Engineer: The target is a domain of human MAGUK p55 subfamily member 5: GPLGSGETVKIVRIEKARDIPLGATVRNEMDSVIISRIVKGGAAEKSGLLHEGDEVLEINGIEIRGKDVNEVFDLLSDMHGTLTFVLIPS

The starting design is a nanobody: QVQLVETGGGLVQPGGSLRLSCTASGFTHSKAPYTWYRQAPGKQRELVAVISSKDSIENYTDSVRGRFTISRDNTKNMVYLQMNSLKPEDTAVYYCNVDFFDSWGQGTQVTVSS

The predicted pose of the binder on its target:
Amino acid sequence: GPLGSGETVKIVRIEKARDIPLGATVRNEMDSVIISRIVKGGAAEKSGLLHEGDEVLEINGIEIRGKDVNEVFDLLSDMHGTLTFVLIPS
Amino acid sequence: QVQLVETGGGLVQPGGSLRLSCTASGFTHSKAPYTWYRQAPGKQRELVAVISSKDSIENYTDSVRGRFTISRDNTKNMVYLQMNSLKPEDTAVYYCNVDFFDSWGQGTQVTVSS
């Protein structure tokens, strides 16, 4: 049948100043990194472009799939400017 | 394991002051921008103050600007929130946090009441 990949990839850009948190948390589900919470007042909430349950594939060209949360933090916690997310929407 | 522990809350009269402390473990403290959040009864958790990791750039929500000061001491792995000129609307449980980790402490209760 027509059971292709079925995944829809969405690319979003979020402006993140140094003086505001991203305001998004993640959890690991197997090899996937899933947004678990959007916190009020952060760049994620302000953008309206990230949602609980979205899977994060890449940020600014950095592959996120397969990384645990500590690795994601170490790579991205100090990032600012235009953040380009490649997502699988929930 | 990521752990965040908030202390320093209490009951204080309007106009009073409190200093909150945050200890954090399980990640590289010097790389972490920290955020203080608060949650009043019946409301969503909201941002209060942010301190960046490198430049120590501070920012504040409008309702606390000029009254609250966030600071960090990387040699002690500590983050602080100095709260002056407290008002009843500052009553809330206060949390420190970093992005990405969905790990919150119990928070520390601040109650401003006459």
């Amino acid at each position: 049948g027509p059971l292709g990949s079925g995944e829809t990839v969405k690319i979003v850009r979020i402006e993140k100043a140094r003086d505001i948190p991203l305001g998004a948390t993640v959890r690991n589900e197997m090899d996937s990194v899933i947004i678990s919470r959007i916190v009020k007042g952060g760049a994620a909430e302000k953008s309206g472009l990230l949602h609980e349950g979205d899977e994060v594939l890449e940020i600014n060209g950095i592959e996120i799939r397969g990384k645990d949360v500590n690795e994601v933090f170490d790579l991205l916690s100090d990032m600012h400017g235009t953040l380009t997310f490649v997502l699988i929407p929930s | 394991q990521v752990q965040l522990v908030e202390t320093g809350g209490g009951l204080v009269q309007p106009g009073g002051s409190l200093r909150l402390s945050c200890t954090a473990s399980g990640f590289t403290h010097s790389k972490a921008p920290y955020t203080w959040y608060r949650q009043a009864p019946g409301k969503q958790r909201e941002l209060v103050a942010v301190i960046s990791s490198k430049d120590s750039i501070e920012n504040y929500t409008d309702s606390v600007r000029g009254r609250f000061t966030i600071s960090r001491d990387n040699t002690k792995n500590m983050v602080y929130l100095q709260m002056n000129s407290l008002k009843p609307e500052d009553t809330a449980v206060y949390y420190c946090n970093v992005d990405f980790f969905d790990s919150w402490g119990q928070g520390t209760q601040v109650t401003v009441s006459s």

How does it sit?

Analyst: Numbering each chain sequentially, the binder's CDR3 runs along the target's A24–V26 strand, with F100 reaching toward the helix bearing target V72, F73 and L76. CDR2 meets the target's R18–P21 loop, CDR1 leans on the helix, and framework residues cover target V39. All structures and binding changes here are computed predictions, not observations.

Engineer: What happens with F27V in CDR1, plus V50W and N59K in CDR2?

Analyst: The predicted loss is large. F27 originally rests on target F73, V50 on target D19–P21, and N59 hydrogen-bonds to target D19. The new design has no reliable pose, so the substitutions cannot be judged separately.

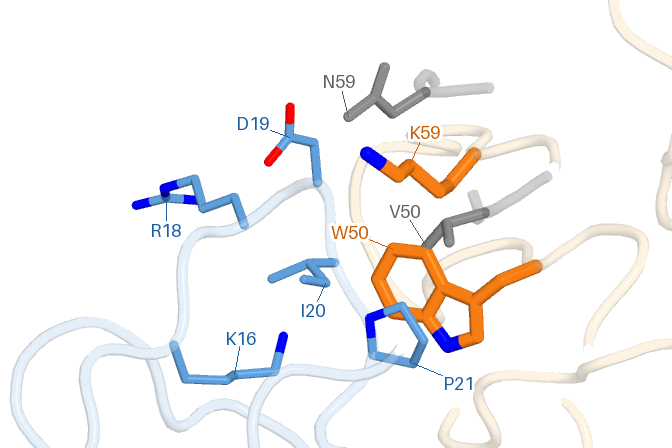
V50W and N59K near target D19–P21, with old side chains gray, new ones orange and target residues blue. Only one of the repeated predictions is pictured each time, with dashes for its possible hydrogen bonds; only those that persist from model to model count as bonds in the text.

Engineer: And V50R with N59K?

Analyst: This heavily underperforms in silico, again without a dependable placement. Long, positive side chains might seem suited to target D19, but may crowd a loop that compact valine and asparagine fit.

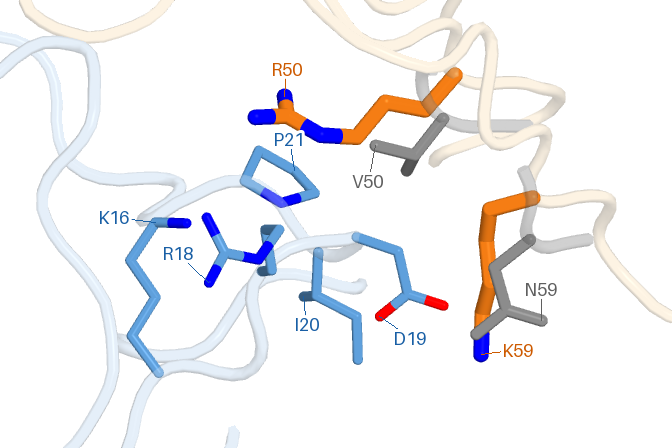
V50R and N59K beside target R18–P21.

Engineer: What about S52N in CDR2?

Analyst: The predicted effect is negative. Serine only grazes target R18, whereas asparagine hydrogen-bonds to its backbone. However, binder F100 loses its packing on target S77, so the new bond may come at a cost elsewhere.

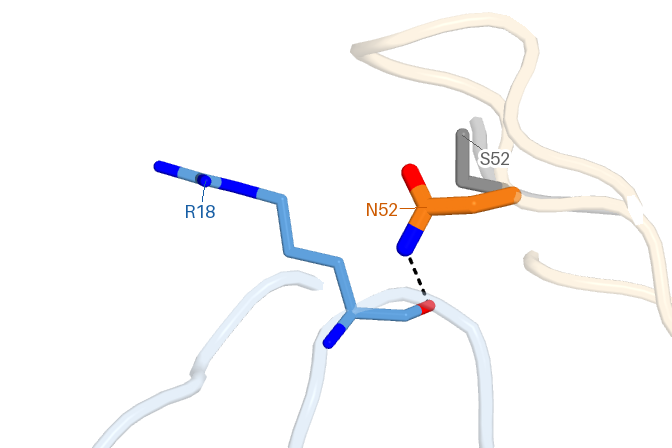
S52N beside target R18.

Engineer: How does F101Y in CDR3 fare?

Analyst: It is far inferior by the score. Tyrosine keeps phenylalanine's packing on target V69, N70 and F73 and adds a hydrogen bond to N70. But binder K31 and P33 lose target S77, F100 loses target V72, and binder R45 nears the like-charged target R37. Those shifts may outweigh the bond.

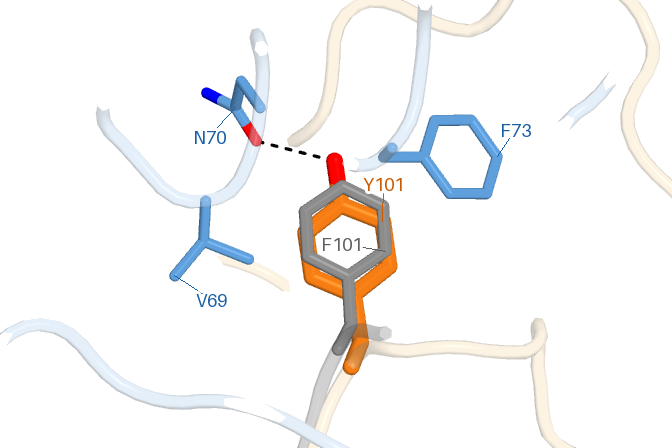
F101Y beside target V69, N70 and F73.

Engineer: What does N59R do alone?

Analyst: It brings a large predicted loss. Asparagine packs and hydrogen-bonds against target D19; with arginine, no trustworthy pose emerges. Fit seems to matter more here than opposite charge.

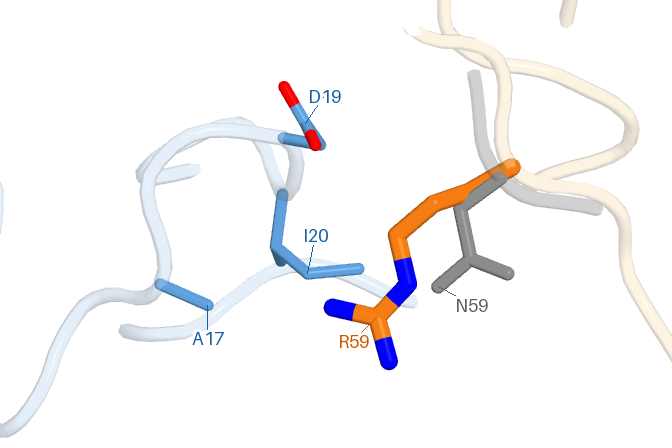
N59R near target D19 and I20.

Engineer: And D99G in CDR3?

Analyst: The predicted effect is strongly negative. Aspartate packs on target P21 and L22 and hydrogen-bonds to the backbone of L22 and G23. Glycine has no side chain to do this, and the binder's placement becomes uncertain.

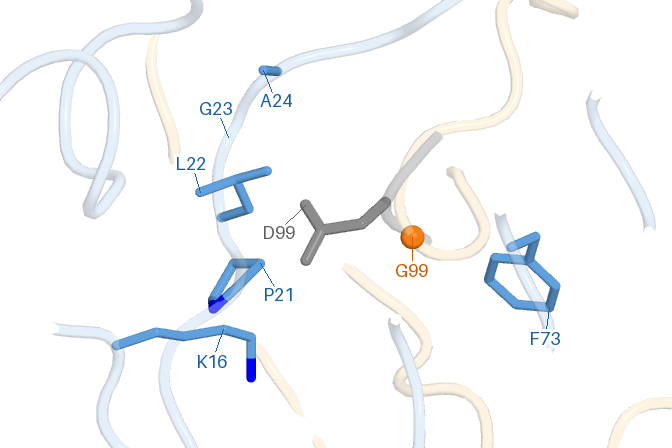
D99G beside target P21, L22 and G23.

Engineer: What about its neighbor, F100W?

Analyst: This outperforms the start in silico and becomes the best design so far. Tryptophan retains packing on target L22, V72, F73 and L76, and the backbone bonds to target A24 and V26. It gives up target S77 but adds packing on target V26 and I59. The larger ring probably fills this hydrophobic pocket better, although binder R45 again approaches target R37.

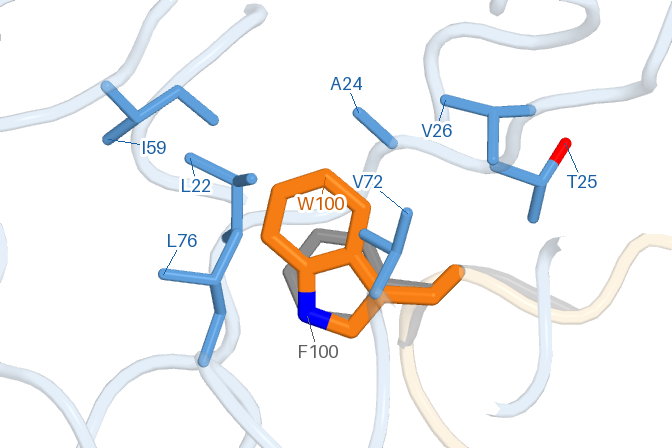
F100W among target L22, V26, I59, V72 and L76.

Engineer: On that W100 design, what do G26F in CDR1 and S53A in CDR2 give?

Analyst: A large predicted loss. Glycine brushes target N70, while phenylalanine finds no lasting contact; position 53 skims target D78 either way. Binder W100 gains a bond to the target's L76 backbone, and F101 loses target V69. These changes hardly explain so large a drop.

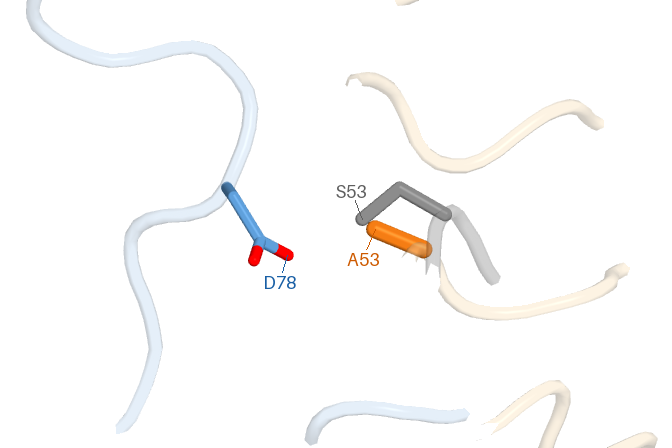
S53A beside target D78.

Engineer: How about I57S in CDR2 with D99A?

Analyst: The pair badly underperforms in silico and yields no reliable pose. Serine offers less surface than I57, which packs on target D19, and alanine cannot reproduce D99's bonds to the target backbone. Either could contribute.

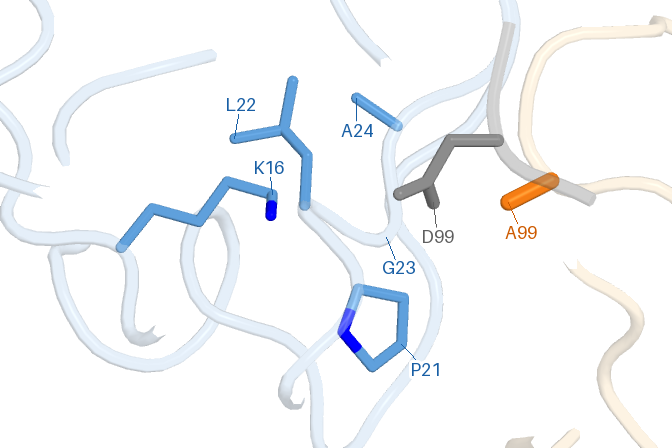
D99A beside target P21, L22 and G23.

Engineer: And K31R in CDR1, with S53T and I57A?

Analyst: The design is much inferior by the score. K31 bonds to target S77 through its backbone; arginine bonds to S77 too, and adds a salt bridge and hydrogen bond with target D74. Threonine, like serine, only grazes target D78, while alanine loses I57's packing on target D19. That loss may matter, but it is not isolated.

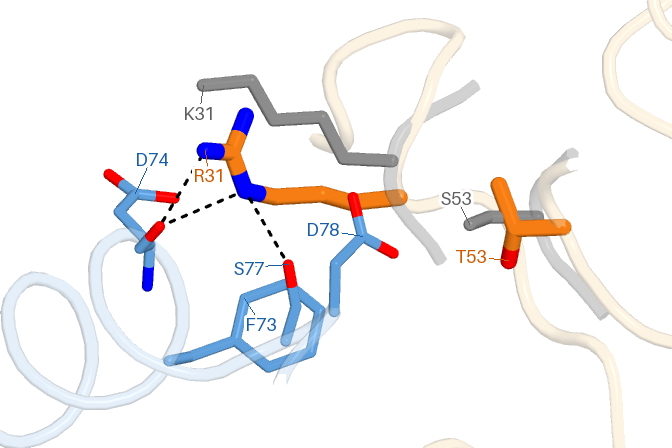
K31R and S53T near target D74, S77 and D78.

Engineer: What about N59K with D99N and D102Q in CDR3?

Analyst: The predicted effect is sharply negative, leaving the pose unresolved. These substitutions alter the binder's partners for target D19, the L22–G23 backbone, and S36 and R37. Neutral glutamine cannot keep D102's salt bridge to R37, though the cause could lie at any of these sites.

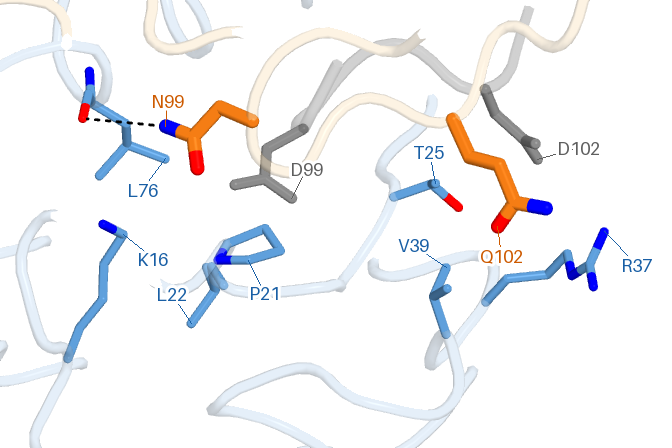
D99N and D102Q near target P21, L22, T25 and R37.

Engineer: What if D99E keeps the charge?

Analyst: The predicted loss is large. Glutamate retains the packing and the backbone bond to target L22, but not the one to G23. Binder W100 also loses its bond to target A24, while D102 gains packing on target S36. Aspartate's length, and not merely its charge, appears important.

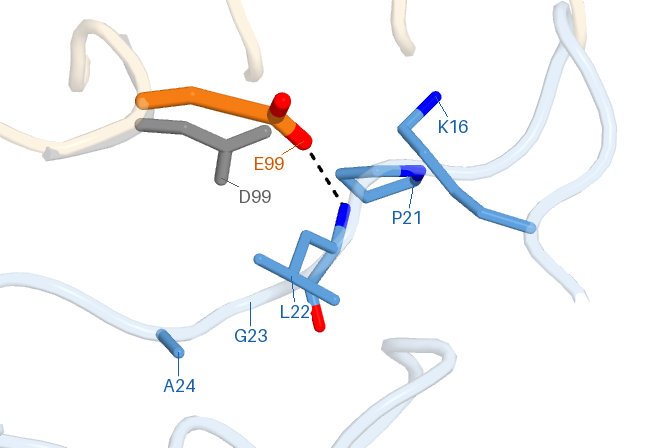
D99E beside target L22, G23 and A24.

Engineer: And V50T?

Analyst: It underperforms in silico. Threonine packs on target P21 as valine does, and binder D102 gains packing on target S36, but binder N59 loses its side-chain bond to target D19. A hydroxyl may suit this nonpolar contact less well than a methyl.

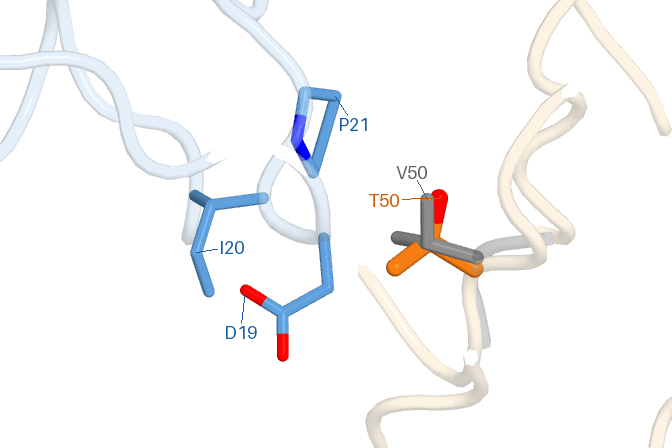
V50T beside target D19–P21.

Engineer: What does P33I in CDR1 do together with F101Y?

Analyst: It gives a predicted gain over the W100 design, and both substitutions carry forward. Proline grazes target S77; isoleucine also brushes target K16, P21 and D78. Tyrosine bonds to target N70 and keeps F73, but no longer packs on V69 or N70. Binder T28 gains a bond to target D74, Y37 bonds to the target's K40 backbone, and K31 replaces A32 against target F73. Binder R45 leaves target R37, although W100 loses its bond to target A24. Since F101Y alone scores poorly on the start, its value may depend on I33, W100 or both.

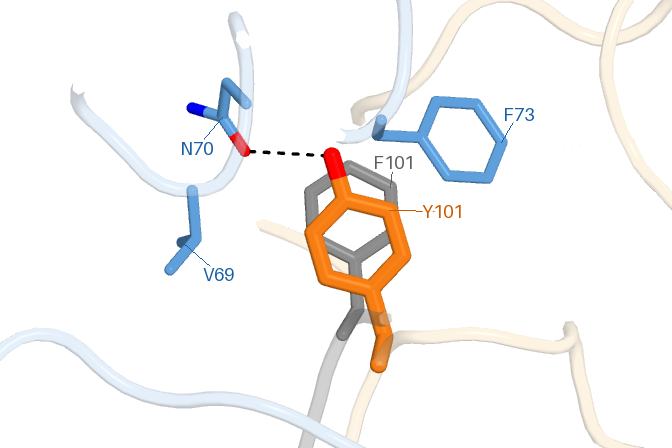
F101Y beside target V69, N70 and F73.

Engineer: From there, how does I57S fare alone?

Analyst: It is inferior by the score. Isoleucine now packs on target R18, whereas serine merely skims target D19. Binder Y37 and N59 lose bonds to target K40 and D19, and W100 loses target F73. Isoleucine's bulk may help steady the wider interface.

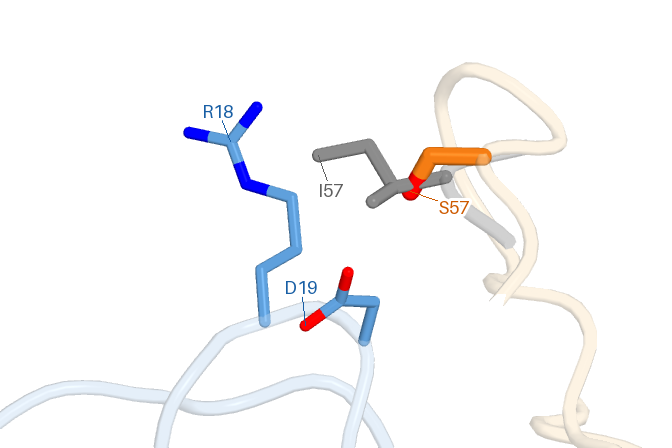
I57S beside target R18 and D19.

Engineer: What about S52N, D55G and S56D, all in CDR2?

Analyst: The predicted effect is positive, making this the best design so far. Glycine gives up D55's salt bridge to target R18, but D56 takes it over from a position that previously had no steady contact. N52 only grazes R18, as serine does, and binder S53 gains packing on target D78. Glycine may let the loop present the acid more comfortably, though no substitution can be credited individually.

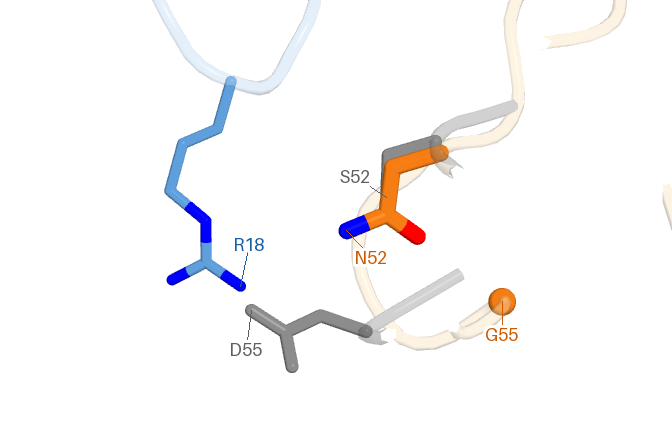
S52N and D55G near target R18.

Engineer: And V50A with Y101H?

Analyst: That design underperforms by a wide margin in silico, with no credible pose. Valine packs on target I20 and P21, while tyrosine bonds to target N70 and packs on F73. Both replacements are smaller and may leave these contacts unfilled.

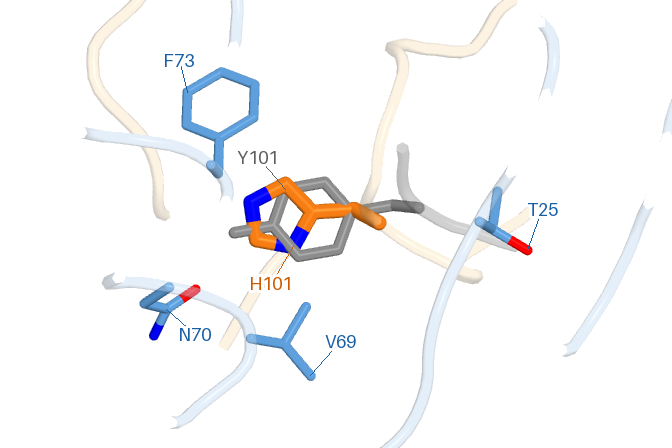
Y101H near target V69, N70 and F73.

Engineer: Which design is best overall?

Analyst: The one carrying P33I, S52N, D55G, S56D, F100W and F101Y. It is far superior to the start by the score, with a confidently predicted interface: QVQLVETGGGLVQPGGSLRLSCTASGFTHSKAIYTWYRQAPGKQRELVAVINSKGDIENYTDSVRGRFTISRDNTKNMVYLQMNSLKPEDTAVYYCNVDWYDSWGQGTQVTVSS

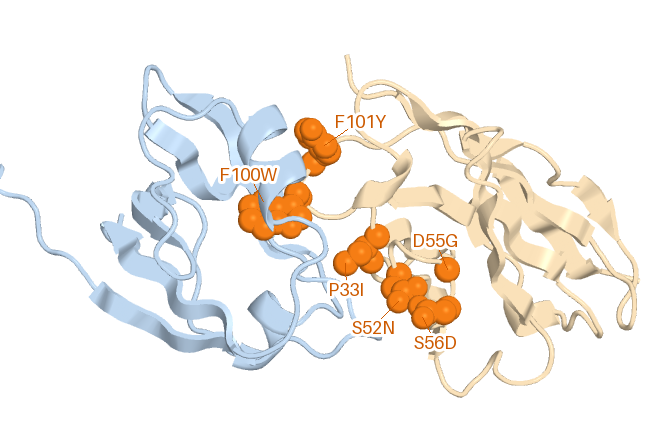
The final complex, with the target pale blue, the binder pale orange and side chains differing from the start as orange spheres.

Engineer: What does this target want from a binder?

Analyst: The predictions favor tryptophan at binder position 100, filling the pocket of target L22, V26, I59, V72, F73 and L76 while its backbone pairs with V26. Beside it, they favor aspartate at 99 to bond with the target's L22–G23 backbone. Binder F27, V98 and an aromatic at 101 cover target F73, with tyrosine favored only alongside I33 and W100.

Along the target's R18–P21 loop, they favor nonpolar V50 and I57, with compact, polar N59 against D19. The best design also places acids at 56 and 102 against target R18 and R37, and framework Y37 and W104 on target V39.

They disfavor shrinking or lengthening D99, long positive side chains at 59, threonine at 50 and serine at 57. An added hydrogen bond is not enough for a predicted gain, especially when packing is lost elsewhere.